Student: The target is an ArsR family transcriptional regulator from Synechococcus elongatus: MNSAALAQVADYFKLLSESSRLQVLCTLKEGALSVSEIVAASGLGQANVSKHLKLLHQAGVVSRTPRQGCVYYEICDSTVFELCEVVSQRLVQHLAEQQAVLSHWR

The starting binder is a nanobody, numbered sequentially along its chain: EVQVVESGGGLVQPGGSLRLSCAASGFSLSSMFTAIGWYRQAPGNQHERVAIIYSRGTTDYPDSVKGRFTISRDNAKNTGYLQMNSLKSEDTAVYYCAAFGLGKSPQVYWGQGTQVTVSS

Structure prediction before any mutation:
Amino acid sequence: MNSAALAQVADYFKLLSESSRLQVLCTLKEGALSVSEIVAASGLGQANVSKHLKLLHQAGVVSRTPRQGCVYYEICDSTVFELCEVVSQRLVQHLAEQQAVLSHWR
Amino acid sequence: EVQVVESGGGLVQPGGSLRLSCAASGFSLSSMFTAIGWYRQAPGNQHERVAIIYSRGTTDYPDSVKGRFTISRDNAKNTGYLQMNSLKSEDTAVYYCAAFGLGKSPQVYWGQGTQVTVSS
Repeated sequence: MNSAALAQVADYFKLLSESSRLQVLCTLKEGALSVSEIVAASGLGQANVSKHLKLLHQAGVVSRTPRQGCVYYEICDSTVFELCEVVSQRLVQHLAEQQAVLSHWR
Repeated sequence: EVQVVESGGGLVQPGGSLRLSCAASGFSLSSMFTAIGWYRQAPGNQHERVAIIYSRGTTDYPDSVKGRFTISRDNAKNTGYLQMNSLKSEDTAVYYCAAFGLGKSPQVYWGQGTQVTVSS
């Protein structure tokens, strides 16, 4: 087993392991936004948003495009959303199983 | 406060169609990690999930309704829909919308239900 390859895989998963970074990714789900628009949509501070965007850009998950004096960020690696969808489906299924145990339905 | 309100139920003849709506408030369907499910319960029976749609548009249906029911969501209107076609008498039930929100504390929000009756 290649330990260097495992480290690369682990580093990719670390991108998804912070909730504030996932909040930034969530704001970009429907298209490109400027930093100020991401701040407004996420409710995070500007320094925090900029830090996460830098990490995501360095990892190749988002792209930067200058527009009309601003920089816009956009998702360019759809793998991040595919992984989130798989995990969210599992979490929703677990919630549904908990509801089946509750006496309100049975 | 989060609310989920169903509408669109009623009486329909076999072979007919109905479209149910699930309006959410205090809860944004545009958030990542959300889902909408439709469930039904006939008297004396356990509840059954008849459709679920996830934030990226992936759907799932049990065999009993597959091909006849279609779930959709309009995030801009904060509303989910269930299109029910080719209705049969065994589809008669109270239909409930469930909105799933993942976050600091995972939550499921249920509506009060809307009656669907398929009878000639």

Where do they meet?

Tutor: On a largely helical surface. The nanobody's CDR1 loop lies against target Cys26, Phe81 and Cys84, CDR2 against Glu85 and Gln89, and CDR3 along Leu91, Val92 and Leu95. Its framework reaches target Ala100 and Trp105. All structures and binding effects here are computed predictions, not measurements.

Student: In CDR2, Thr58 rests against target Gln89. What does T58M do?

Tutor: Predicted affinity is about the same, so Thr58 stays. Methionine meets that same glutamine, and its extra length finds no new partner.

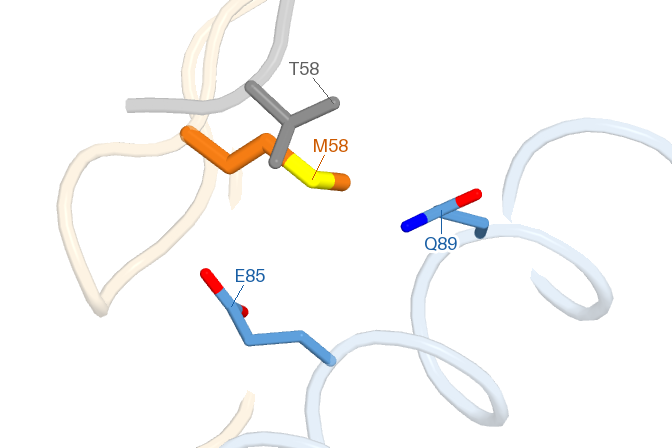
T58M near target Glu85 and Gln89, with the old side chain gray, the new one orange and target residues blue. The close-ups each come from a single predicted structure, whose polar contacts are dashed; the text goes by what most predictions agree on, which may be fewer bonds.

Student: Ser30 in CDR1 only grazes target Lys29. What about S30L?

Tutor: The mutant ranks about level and is not kept. Leucine also just brushes Lys29, probably too far out to bury its hydrophobic surface.

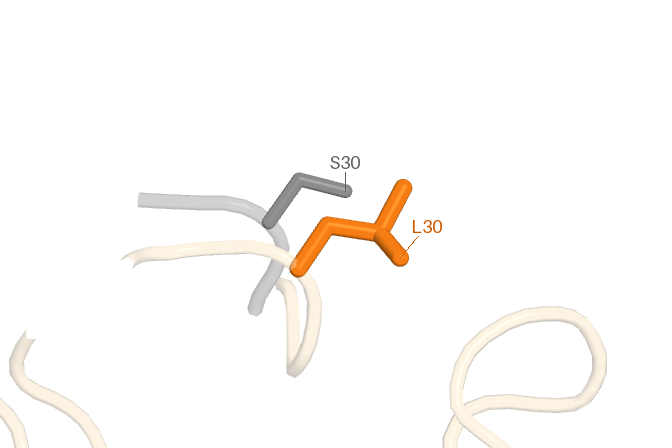
S30L, with no target residue near enough to draw.

Student: Tyr54 in CDR2 lies against target Gln89 and Val92. How does Y54R fare?

Tutor: It ranks lower, so tyrosine stays. The mutant cannot be placed reliably on the target. An aromatic ring may cover Val92 better than a flexible, charged chain, but no contacts are available to confirm that.

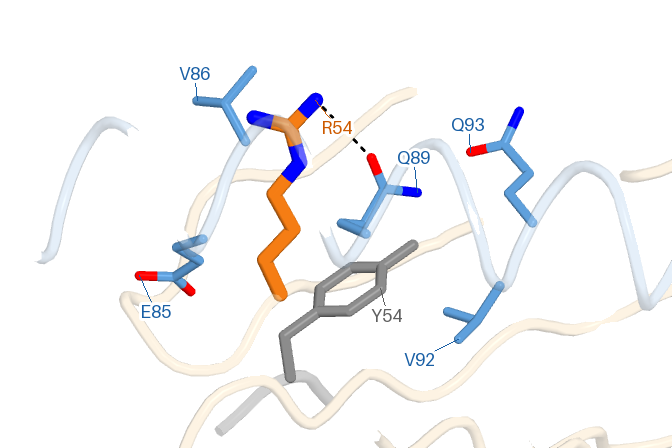
Y54R with target Glu85, Gln89, Val92 and Gln93.

Student: Binder Phe33 touches target Cys84 and Ser88, and binder Phe100 touches Val92. Binder Arg56 meets Phe81 and makes a backbone hydrogen bond with Glu85. What if F33Y, R56N and F100W come together?

Tutor: The combination is predicted to impair binding and is dropped. No dependable arrangement emerges. Larger rings might crowd the helix, or asparagine might lack arginine's reach, but no single swap can be blamed.

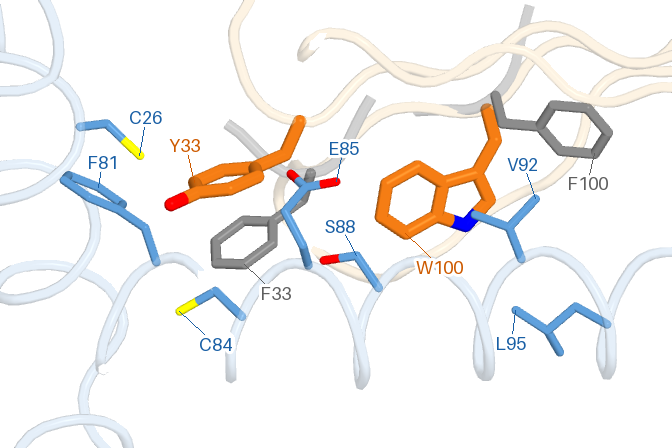
F33Y and F100W with target Cys84, Ser88, Val92 and Leu95.

Student: Ser31 in CDR1 brushes target Lys29. What happens with S31E?

Tutor: Predicted affinity hardly moves, and serine stays. Glutamate could in principle pair with lysine, but here it forms no lasting contact with the target.

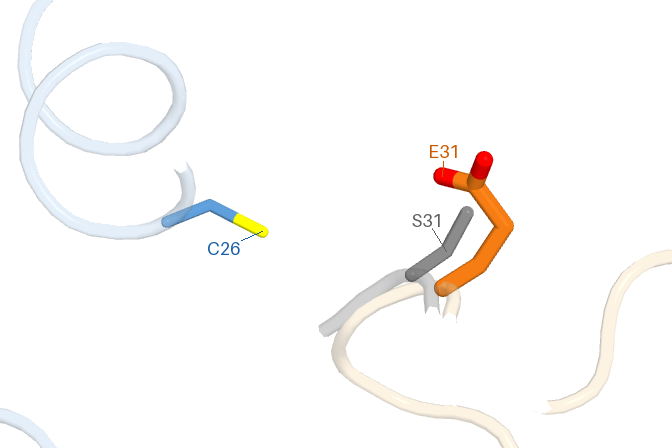
S31E with target Cys26.

Student: Take S31M at that position, with F100V and L102I in CDR3. Phe100 and Leu102 both touch target Val92, and Leu102 also meets Ser88 and Leu91.

Tutor: This mutant ranks lower and is set aside. Its placement is too uncertain to read contacts from. Valine and isoleucine branch close to the backbone and may fit the helix less well, though the swaps' effects cannot be separated.

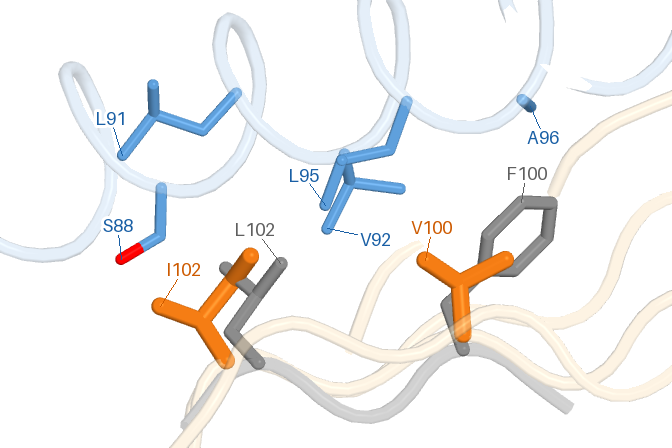
L102I and F100V with target Ser88, Leu91, Val92 and Leu95.

Student: Gly101 in CDR3 has no stable contact with the target. What does G101D do?

Tutor: Predicted affinity rises, making this the best design so far. Aspartate has no stable partner either, so its contacts don't explain the gain. Elsewhere, binder Ile52 reaches target Val92, binder Tyr54 reaches Ser88, and binder Phe33 trades Ser88 for Leu22. Replacing a flexible glycine may restrict the loop's shape.

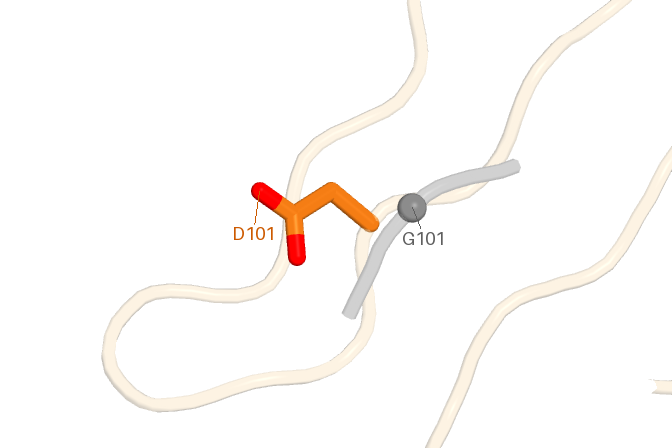
G101D, with no target residue within drawing range.

Student: Binder Leu102 sits against target Ser88, Leu91 and Val92, and binder Pro106 against Leu95. How about adding L102F and P106Y?

Tutor: The ranking is essentially unchanged, and neither is kept. Phe102 covers target Leu91, Val92 and Leu95, while Tyr106 only skims Leu91, His94 and Leu95. The rings seem to redistribute contact without improving the fit.

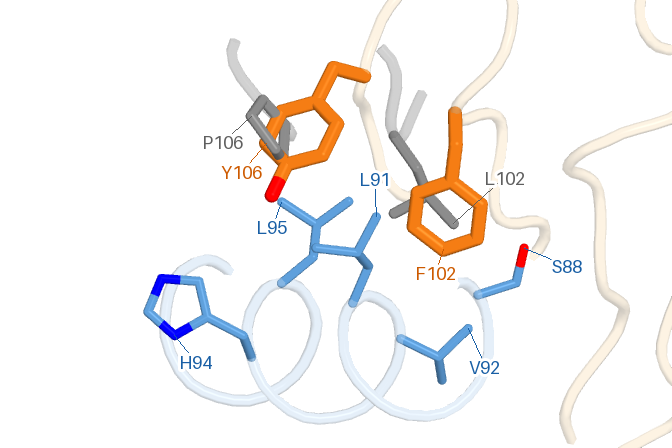
L102F and P106Y with target Ser88, Leu91, Val92, His94 and Leu95.

Student: Gly103 in CDR3 has no regular partner on the target. And G103L?

Tutor: That swap is expected to enhance affinity and is carried forward. Leucine reaches target Cys26, as does binder Phe33, and binder Ser55 gains a backbone hydrogen bond to Glu85, although some other CDR2 contacts go. Covering the fairly nonpolar cysteine plausibly helps.

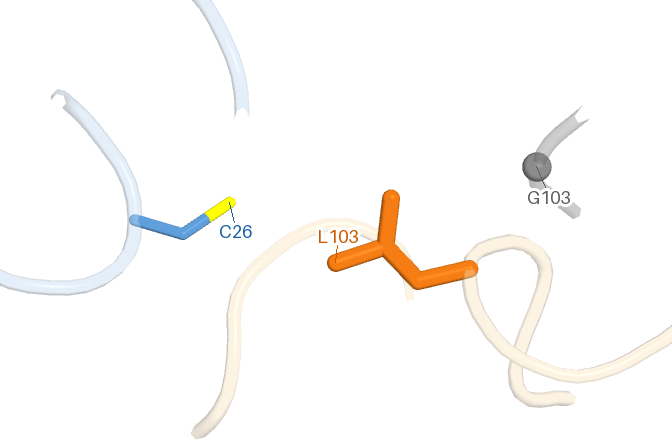
G103L with target Cys26.

Student: Met32 in CDR1 nestles among target Cys26, Lys29, Phe81 and Cys84. What comes of M32E?

Tutor: Predicted affinity falls, so the mutant is dropped. Glutamate forms a salt bridge with target Lys29, but loses Cys84 and sits near the negative Glu85. In this arrangement, repulsion and lost hydrophobic contact probably outweigh the bridge.

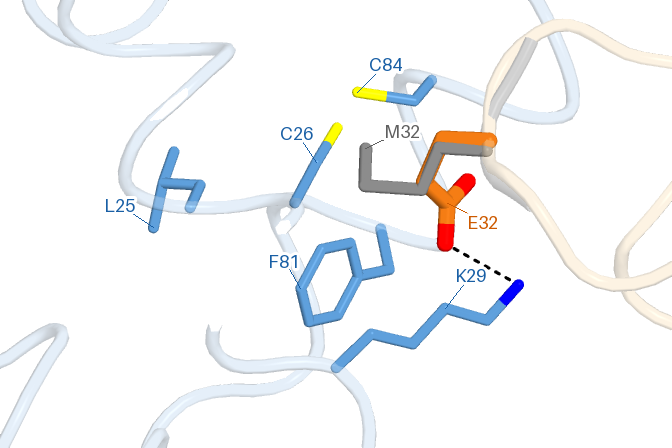
M32E with target Cys26, Lys29, Phe81 and Cys84.

Student: In CDR3, Lys104 makes no consistent contact, and Pro106 now only grazes target Leu95. What about K104P with P106L?

Tutor: The pair ranks lower and is not adopted. Pro104 reaches target Cys26, and Leu106 meets Leu91 and Leu95. However, binder Met32 loses Cys84, binder Ala35 loses Val92, and binder Ser55 loses its backbone bond to Glu85. The local gains may cost the fit elsewhere.

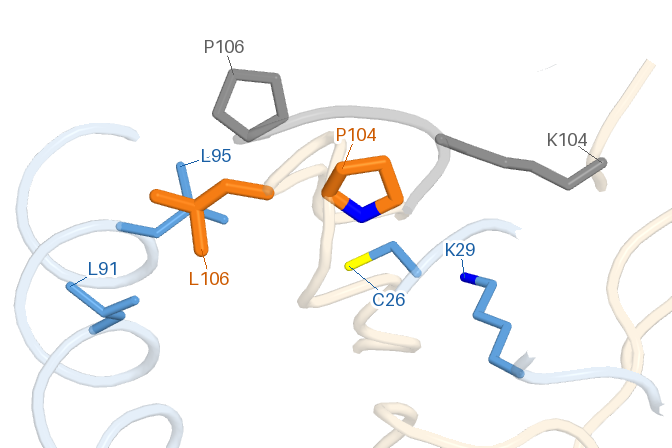
K104P and P106L with target Cys26, Lys29, Leu91 and Leu95, the old binder overlaid on the new pose.

Student: Ser55 in CDR2 hydrogen-bonds to target Glu85. How does S55R do?

Tutor: It is expected to reduce affinity and is discarded. Arginine forms a salt bridge with target Glu30, but gives up the Glu85 bonds and lies against the positive Lys29. That is probably a poor exchange.

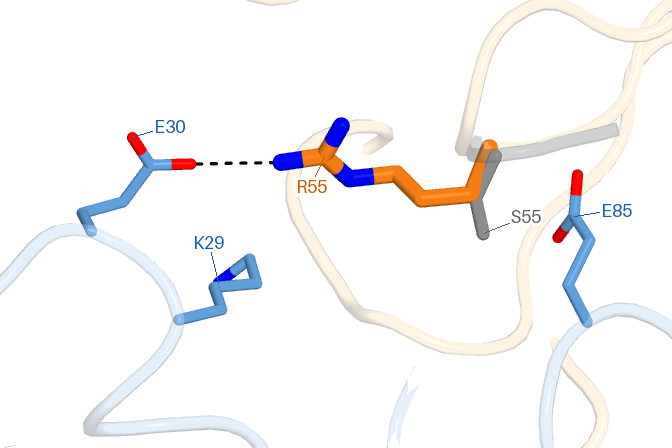
S55R with target Lys29, Glu30 and Glu85.

Student: Gln107 in CDR3 lightly touches target Leu95. What does Q107K change?

Tutor: Little in predicted affinity, so glutamine stays. Lysine merely skims target Leu95 and Gln99, neither of which offers an opposite charge.

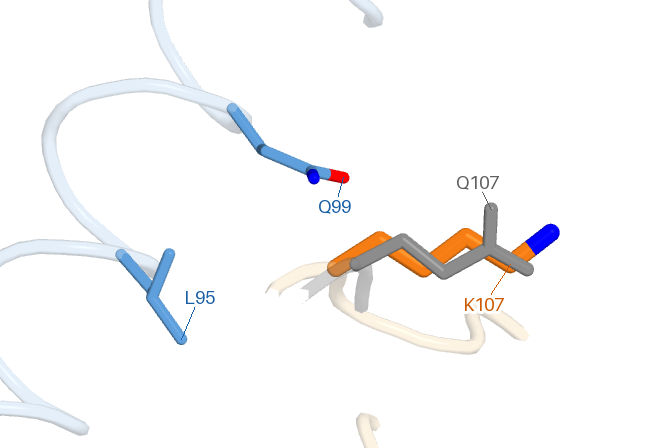
Q107K with target Leu95 and Gln99.

Student: Suppose S55Y and P106L are combined, replacing the serine bonded to target Glu85 and the proline grazing Leu95.

Tutor: Predicted affinity increases, and both join the best design so far. Tyr55 lies against target Lys29, Cys84 and Glu85 and hydrogen-bonds to the backbone of Phe81 and Glu85. Leu106 settles on target Leu95, and binder Arg56 gains a salt bridge with Glu82. Unlike arginine at 55, tyrosine adds bulk while staying bonded to the helix, which may help, but neither swap can take sole credit.

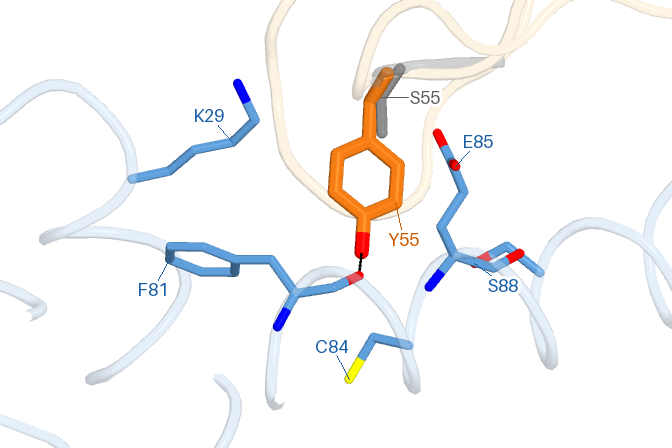
S55Y with target Lys29, Phe81, Cys84 and Glu85.

Student: Binder Phe33 now touches target Cys26 and Cys84, while binder Lys104 still lacks a steady partner. What do F33L and K104P do?

Tutor: Together they are predicted to impair binding, so the best design so far stands. Leu33 meets target Phe81, Cys84 and Glu85, Pro104 takes up Cys26, and binder Asp101 pairs with Lys29. But binder Met32 loses Cys26 and Cys84, which may cost more than the new contacts return.

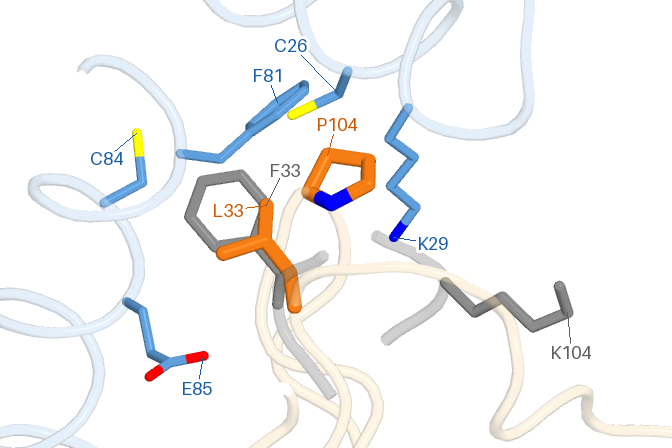
F33L and K104P with target Cys26, Phe81, Cys84 and Glu85, the old binder overlaid on the new pose.

Student: Binder Met32 currently contacts target Leu25, Cys26, Phe81 and Cys84. What if M32E accompanies those same swaps, F33L and K104P?

Tutor: This mutant ranks higher, and all three are kept. The binder shifts on the target. Glu32 lies against target Lys29 and Phe81, still near the like-charged Glu85. Leu33 meets target Lys29, Phe81, Cys84 and Glu85, Pro104 touches Cys26, and binder Asp101 forms a salt bridge with Lys29.

Only M32E separates this from the previous mutant, so it helps in this setting, despite ranking lower on its own earlier. Perhaps once the other swaps pull methionine off the cysteines, a polar residue suits that position better. The contacts don't settle it.

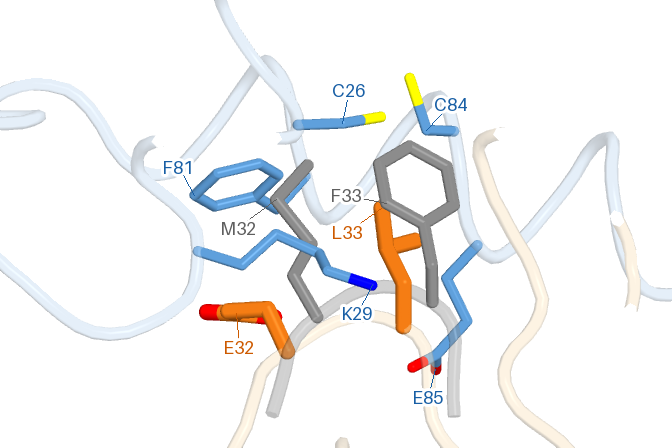
F33L and M32E with target Lys29, Phe81, Cys84 and Glu85, the old binder overlaid on the new pose.

Student: Which design is best overall?

Tutor: That one, carrying M32E, F33L, S55Y, G101D, G103L, K104P and P106L. It ranks far higher than the start, and its interface is predicted with moderate confidence. Its sequence is: EVQVVESGGGLVQPGGSLRLSCAASGFSLSSELTAIGWYRQAPGNQHERVAIIYYRGTTDYPDSVKGRFTISRDNAKNTGYLQMNSLKSEDTAVYYCAAFDLLPSLQVYWGQGTQVTVSS

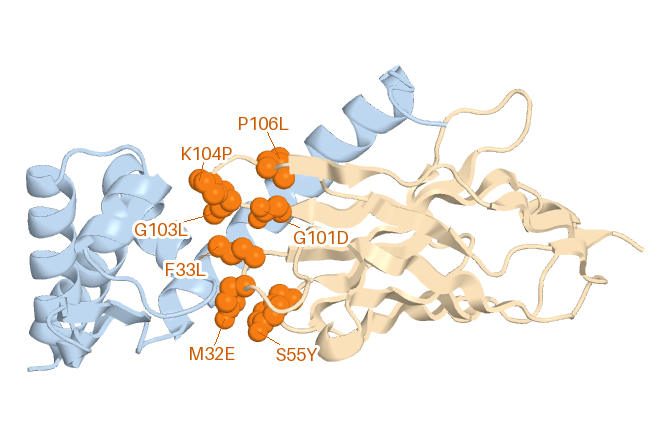
The final complex, with the target pale blue, the binder pale orange and side chains that differ from the start as orange spheres.

Student: So what does this target want from a binder?

Tutor: The predictions favor hydrophobic cover along target Leu91, Val92, Leu95 and Ala96, supplied by binder Phe100, Leu102 and Leu106, with framework Trp110 against target Trp105. In CDR2, they favor tyrosines at 54 and 55 beside target Glu85, and Arg56 pairing with target Glu82.

Around target Cys26, Phe81 and Cys84, they favor the binder's nonpolar Leu33, Leu103 and Pro104, with Asp101 countering target Lys29. Binder Glu32, Leu33 and Pro104 are best treated as a set, since mutants with only part of it rank lower.

They argue against arginine at binder 54 or 55, and suggest caution at 100, though it changes only alongside other positions. The swaps at binder 30, 58 and 107, like S31E, offer little. Above all, avoid trading a good fit for a salt bridge that also brings like charges together.